Client: The target is a DUF3303 domain-containing protein from Prevotellaceae.

Target sequence: MTYDINTIYTKYKQFTKKQRHQLLATLQSQGINIVKIEAYEYADAPGIKHLFFYFAEDSRKAIPYFMLNNDIWEQIQLFIIQDVR

Starting minibinder: PSLKEVLEKIKNFDKKEFKKTKKIIKDFVKNASLKDIVFVFSTLLEVFAEGKGRKYIIKLLALVKKAIEKKEASLSPKEAKKEKDEFKKEYLQ

In silico complex, binder last:
Amino acid sequence: MTYDINTIYTKYKQFTKKQRHQLLATLQSQGINIVKIEAYEYADAPGIKHLFFYFAEDSRKAIPYFMLNNDIWEQIQLFIIQDVR
Amino acid sequence: PSLKEVLEKIKNFDKKEFKKTKKIIKDFVKNASLKDIVFVFSTLLEVFAEGKGRKYIIKLLALVKKAIEKKEASLSPKEAKKEKDEFKKEYLQ
Repeated sequence: MTYDINTIYTKYKQFTKKQRHQLLATLQSQGINIVKIEAYEYADAPGIKHLFFYFAEDSRKAIPYFMLNNDIWEQIQLFIIQDVR
Repeated sequence: PSLKEVLEKIKNFDKKEFKKTKKIIKDFVKNASLKDIVFVFSTLLEVFAEGKGRKYIIKLLALVKKAIEKKEASLSPKEAKKEKDEFKKEYLQ
């Protein structure tokens, strides 16, 4: 099951720092080694929202949400929407 | 042009050559694999993050994102999964 990216983005943006850290810890407990998530919305195109996933701390290279394997992306969406830890 | 040549054009983005660069990208993505189109998208994001030419780079990002959507819709779930796995391995290495 896949949610609209705007819904996932909005929910993630409401997370506190603690909730963001807990999300990363939960993902890592599932074998999903994401170390950082960035949420971005283009100022000149406000209907375009993206989540980017980093797999190494000192890397500029991130995987956009739409290039994650569907199974992984569905798990991330579930954890964000339901706030499951 | 090759993927490498397109990526170099993006990394050396010059707003004075925006129309030429846009045409190069448009022509490249017409027949490129999903993986290669996402390489173009991801490299545009790297340039965008540097802050140079953001107004122009946003337009290129939007163009390439539409190409990604079109290409992915043409693929089976198995083909799309393969392309996404290959992109992740090659881009993050």

Consultant: All the structures and binding effects here are computed predictions, not measurements.

Client: The first round is I68K, in the binder's fourth helix. What does it do?

Consultant: It is expected to hurt badly. Binder I68 rests against the ring of target F66, and with lysine there the binder has no reliable placement on the target. A charged group is probably a poor substitute for hydrocarbon beside that ring. The starting design remains the parent, the best design so far on which each change is made.

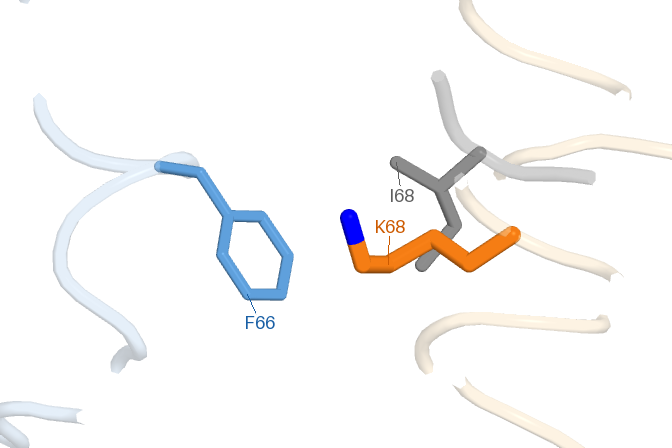
I68K beside target F66, with the old side chain in gray, the new one in orange and the target in blue. Throughout, dashed lines are the polar contacts of just the one model drawn; a bond that most other predictions lack is treated as absent in the text.

Client: What about D85Q, in the fifth helix?

Consultant: Predicted binding is greatly reduced. Binder D85 hydrogen-bonds to target N69, whereas the glutamine variant yields no trustworthy complex. Glutamine can also form hydrogen bonds, but it is longer and uncharged, and either difference could matter.

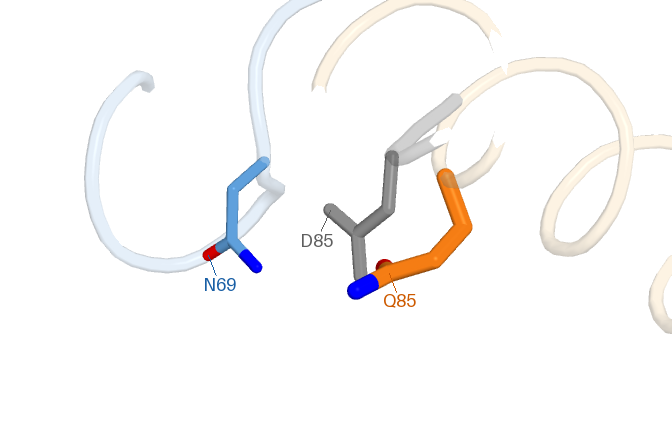
D85Q shown with target N69.

Client: And F87Y, in the same helix?

Consultant: It ranks far worse than the parent. Binder F87 lies against target I63 and M67, both nonpolar. Tyrosine adds only a hydroxyl, yet the binding arrangement becomes uncertain. The patch may lack room for that group, or a partner to repay its loss of water.

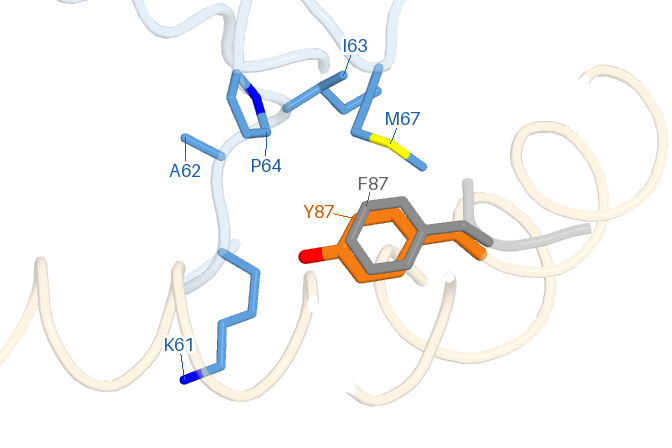
F87Y with target K61, A62, I63, P64 and M67.

Client: How does E46D, in the third helix, fare?

Consultant: It comes out ahead in the prediction and becomes the parent. Binder E46 only grazes target K61, and the shorter aspartate keeps the charge without any lasting target contact. Next door, binder L45 gains contact with target Y42. The benefit may therefore be indirect, through how the helix settles, since the aspartate's own contacts do not explain it.

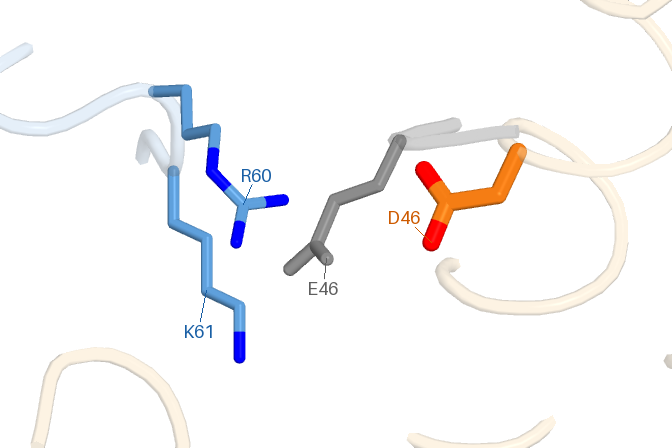
E46D near target R60 and K61.

Client: With E46D carried forward, what does K88L in the fifth helix do?

Consultant: Predicted binding is reduced. Binder K88 lies against target F55 and I63, while leucine keeps only I63. Elsewhere, binder F41 gains target P64 and binder Y91 gains target I63, but binder L45 loses target Y42 and binder L92 loses target K61. Lysine has a long hydrocarbon stem, which may span this surface better than the shorter, branched leucine.

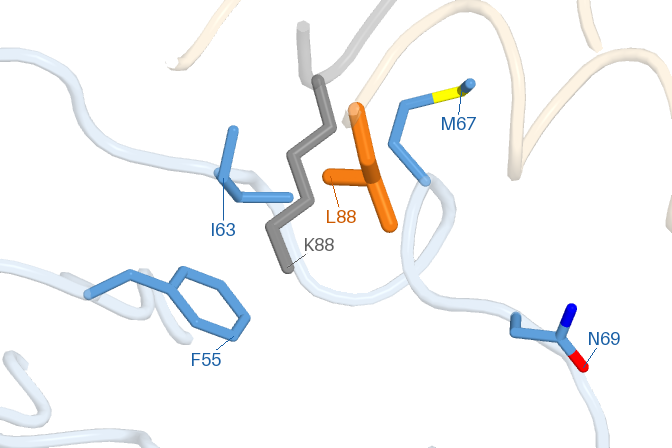
K88L with target F55, I63, M67 and N69.

Client: The next round is F41Y, in the third helix. How does it compare?

Consultant: It ranks worse. Binder F41 touches target F66. Tyrosine keeps that contact and both touches and hydrogen-bonds to target H50, while binder L92 picks up target D58. These gains do not explain the decline. One possibility is that the new bond fails to repay the cost of taking the hydroxyl out of water.

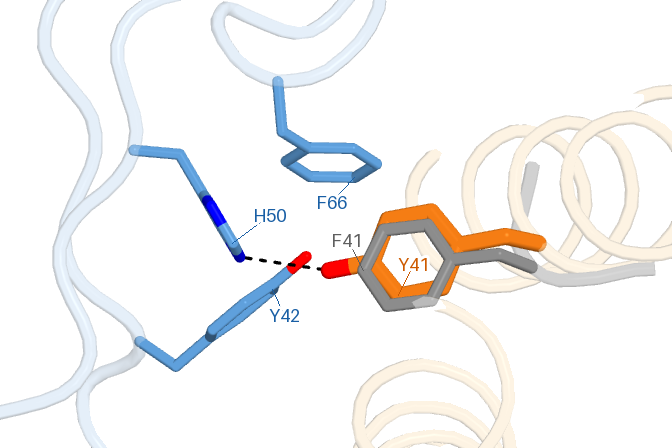
F41Y among target Y42, H50 and F66.

Client: What happens with D85H?

Consultant: It comes out far behind in the prediction. The parent's hydrogen bond from D85 to target N69 gives way to a complex too uncertain to interpret. Histidine is bulkier than aspartate and, like glutamine, lacks its negative charge, so shape and charge both remain possible causes.

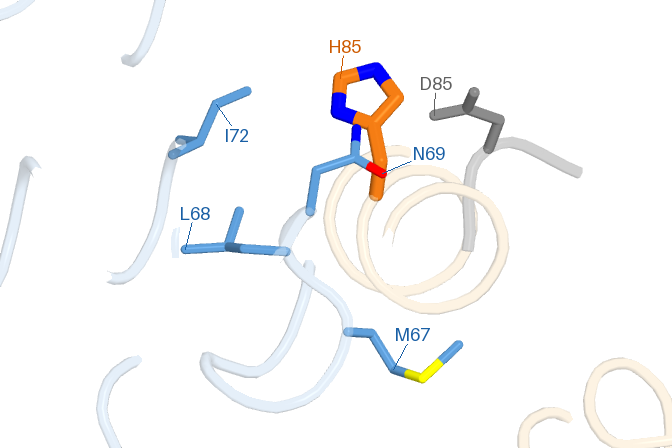
D85H laid onto the parent's pose, with target M67, L68, N69 and I72.

Client: And I68Y?

Consultant: That change is expected to hurt a great deal. Isoleucine at binder position 68 meets target F66, but with tyrosine no dependable binding arrangement emerges. Aromatic rings often pair well, yet this one may be too large or too polar for the space that isoleucine fills.

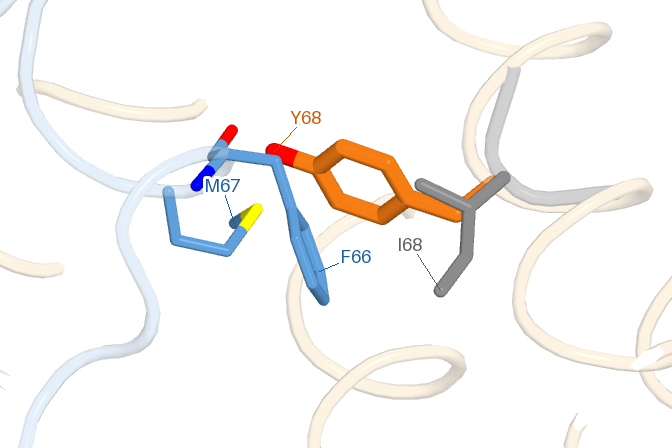
I68Y overlaid on the parent's pose beside target F66 and M67.

Client: How does D85N turn out?

Consultant: It ranks far worse. Asparagine is nearly the size of aspartate and could in principle still bond to target N69, but the binder's placement becomes unreliable. Extra bulk therefore cannot account for all the results here. Glutamine, histidine and asparagine all remove the carboxylate, which suggests that its charge or its way of accepting hydrogen bonds matters.

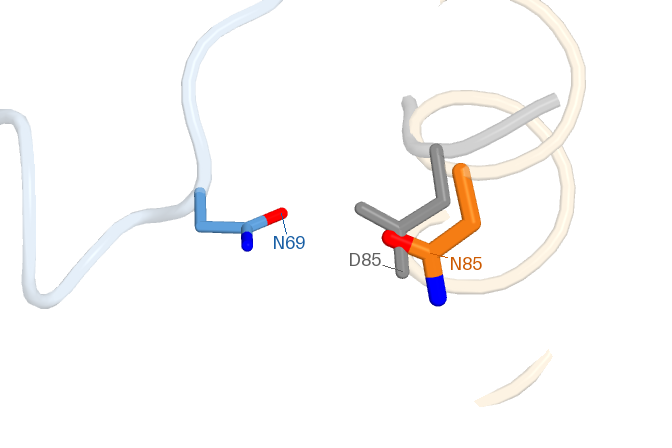
D85N next to target N69.

Client: What does K88Q do?

Consultant: Predicted binding drops sharply. Binder K88 covers target F55 and I63, whereas the glutamine variant has no well-defined fit. Glutamine and leucine both give up lysine's reach and charge. Glutamine also offers less nonpolar surface, which may be why it fares worse than leucine.

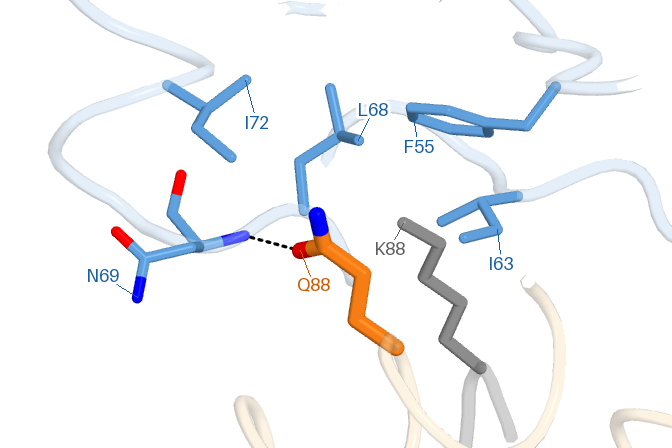
K88Q with target F55, I63, L68, N69 and I72.

Client: What about R54L, in the fourth helix?

Consultant: Predicted binding is essentially unchanged, and the change is not kept. Binder R54 forms a salt bridge with target D44, while leucine makes no persistent contact with the target. The bridge appears dispensable, perhaps because water satisfies those charges about as well as they satisfy each other.

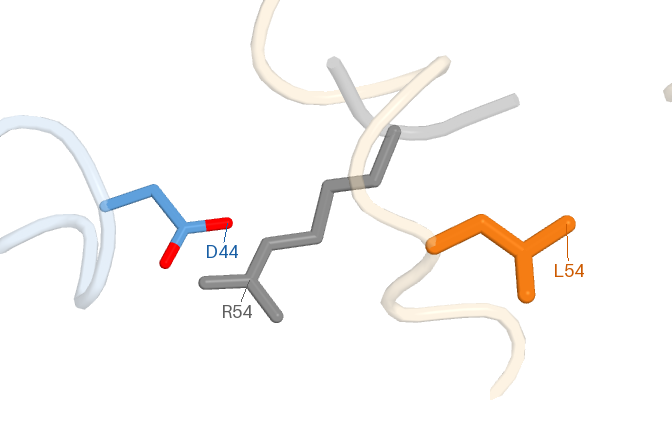
R54L shown with target D44.

Client: How does I68R compare with the parent?

Consultant: It falls far behind in the prediction. Arginine replaces the isoleucine that sits against target F66, and no credible complex results. Lysine, tyrosine and arginine are all longer than isoleucine and all carry a polar or charged end, so this site seems to favor a compact, nonpolar side chain.

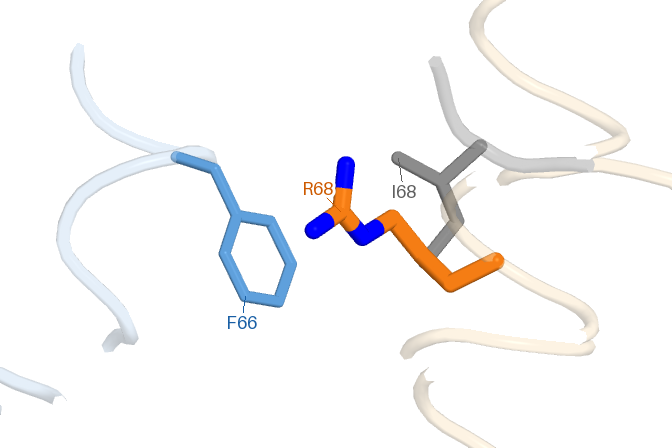
I68R beside target F66.

Client: And R54H?

Consultant: It is expected to hurt severely. The arginine that pairs with target D44 is gone, and the binder can no longer be placed with confidence. Losing the salt bridge is not a sufficient reason, because leucine loses it at no clear cost. Something particular to histidine may be responsible, but the contacts do not reveal what.

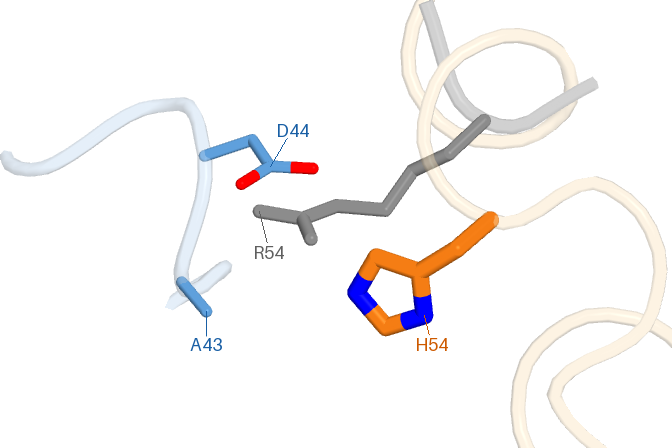
R54H near target A43 and D44.

Client: What comes of K84Y, in the fifth helix?

Consultant: Predicted binding is much reduced. In the parent, binder K84 hydrogen-bonds to the backbone of target F66 and L68, bonds to target N70 and leans on target M67. The tyrosine variant gives no convincing complex. Lysine's flexible stem ends in a group that can donate several hydrogen bonds, a role that a rigid ring with a hydroxyl probably cannot fill.

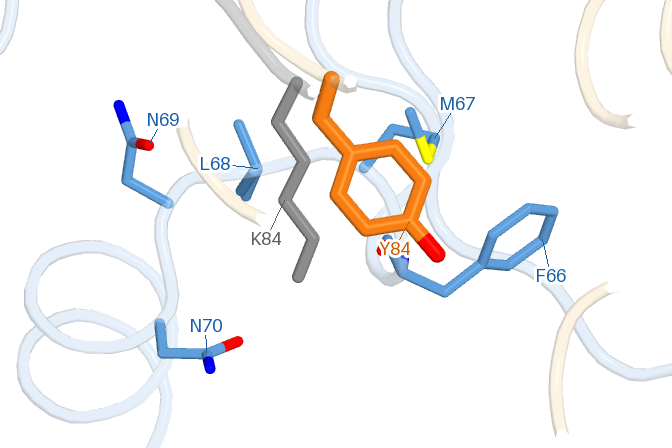
K84Y laid onto the parent's pose, with target F66, M67, L68, N69 and N70.

Client: What about K81V, a turn earlier in that helix?

Consultant: It ranks far worse. Binder K81 only brushes target N69, yet valine leaves the binding arrangement in doubt. So faint a contact hardly explains so large an effect. Valine branches close to the backbone and is less comfortable in a helix, which might disturb the segment carrying binder K84 and D85.

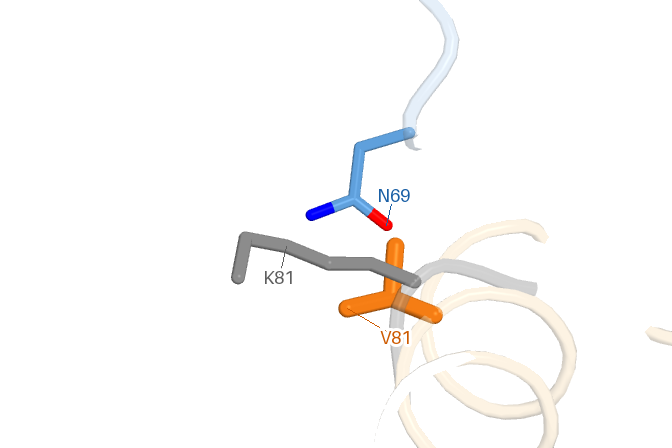
K81V next to target N69.

Client: And K81N at the same position?

Consultant: Predicted binding is improved, so K81N joins E46D in the parent. Where lysine merely skims target N69, asparagine settles against it and hydrogen-bonds to the backbone of target N70. Binder E72 also gains a hydrogen bond to target N70, and binder K84 now rests against target L68. The short amide seems well placed for this polar spot, where a target loop enters a helix.

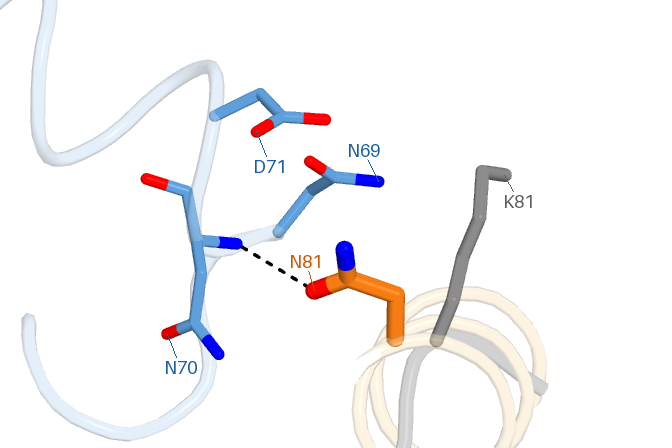
K81N with target N69, N70 and D71.

Client: On that parent, what does Y91P do near the binder's C-terminus?

Consultant: It comes out about level in the prediction, and the parent keeps tyrosine. Binder Y91 touches target K61 and bonds to it through the backbone, while proline has no stable target contact. Instead, binder F87 and E90 make backbone hydrogen bonds to target K61, with F87 also lying against it. Binder K88 loses target I63, and binder L92 loses target F55 and I63. The helix end appears to rearrange, with gains offsetting losses.

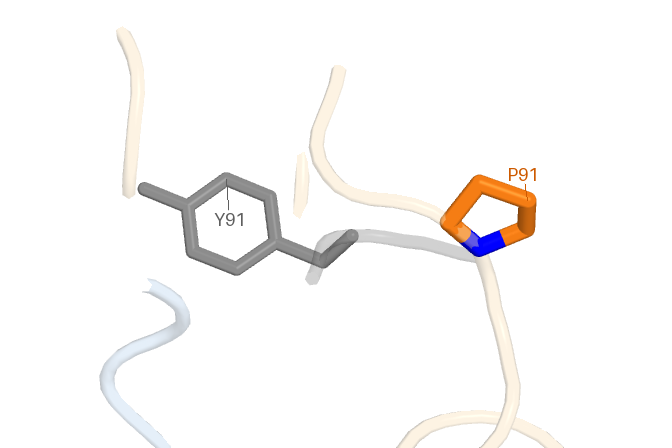
Y91P with the old binder laid onto the new pose and no target residue close enough to draw.

Client: How does N81M fare?

Consultant: It is expected to hurt considerably. Binder N81 sits against target N69 and bonds to the backbone of target N70, whereas methionine hardly reaches N69 and loses the bond. Binder E72 also loses its bond to target N70, binder K84 its packing against target L68, and binder F48 its contact with target Y40. The gains that come with asparagine are undone, which suggests they depend on its amide.

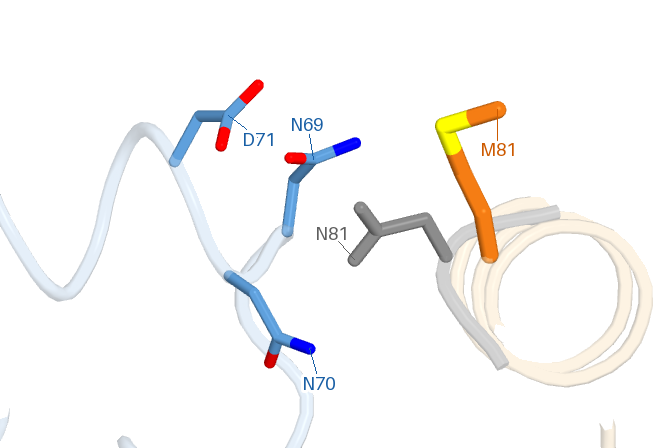
N81M beside target N69, N70 and D71.

Client: What about V38M, in the third helix?

Consultant: It comes out far ahead in the prediction and is kept. Both valine and methionine touch target M67. With methionine, binder F41 also reaches target P64 and M67, and binder K65 meets target H50, though binder F87 loses target I63. The longer, flexible side chain may let the helix seat more snugly on this nonpolar patch, and methionine also suits a helix better than valine does.

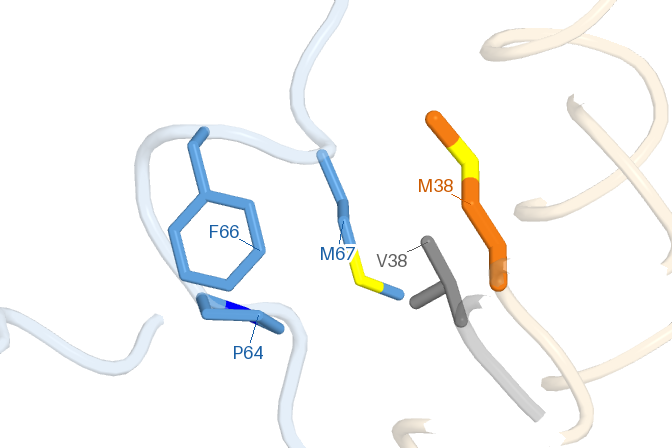
V38M with target P64, F66 and M67.

Client: Which design is best overall?

Consultant: The one carrying V38M, E46D and K81N. It ranks far better than the start, and its interface is predicted with confidence.

Its sequence: PSLKEVLEKIKNFDKKEFKKTKKIIKDFVKNASLKDIMFVFSTLLDVFAEGKGRKYIIKLLALVKKAIEKKEASLSPKEANKEKDEFKKEYLQ

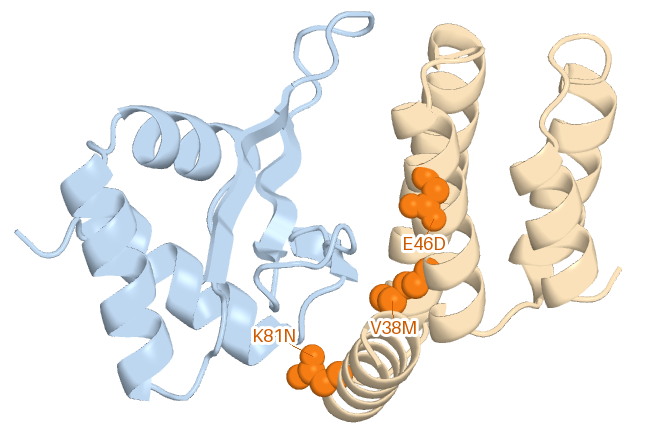
The whole final complex, with the target in pale blue, the binder in pale orange and the V38M, E46D and K81N side chains as orange spheres.

Client: What does this target want from a binder?

Consultant: The predictions favor nonpolar cover for target P64, F66 and M67, supplied by binder M38, F41, I68 and F87. That means methionine over valine at 38, phenylalanine over tyrosine at 41 and 87, and isoleucine over lysine, arginine or tyrosine at 68. Binder L45, F48, I58, L61 and K65 extend the interface across target Y40, Y42, D44, H50 and F52, though no round tests them.

Around target N69 and N70 and the neighboring backbone, the predictions favor particular polar groups on the binder: asparagine at 81, lysine at 84 and aspartate at 85, supported by E72. Lysine is also preferred at binder 88, against target F55 and I63, and aspartate over glutamate at binder 46, despite having no lasting contact.

On the binder, they argue against valine or methionine at 81, tyrosine at 84, losing the carboxylate at 85, and leucine or glutamine at 88. There is some latitude at binder 91, which accepts proline, and at 54, which accepts leucine but not histidine. Overall, the predictions favor keeping added polar groups off the target's nonpolar patch and placing closely fitted hydrogen-bonding side chains along its edge.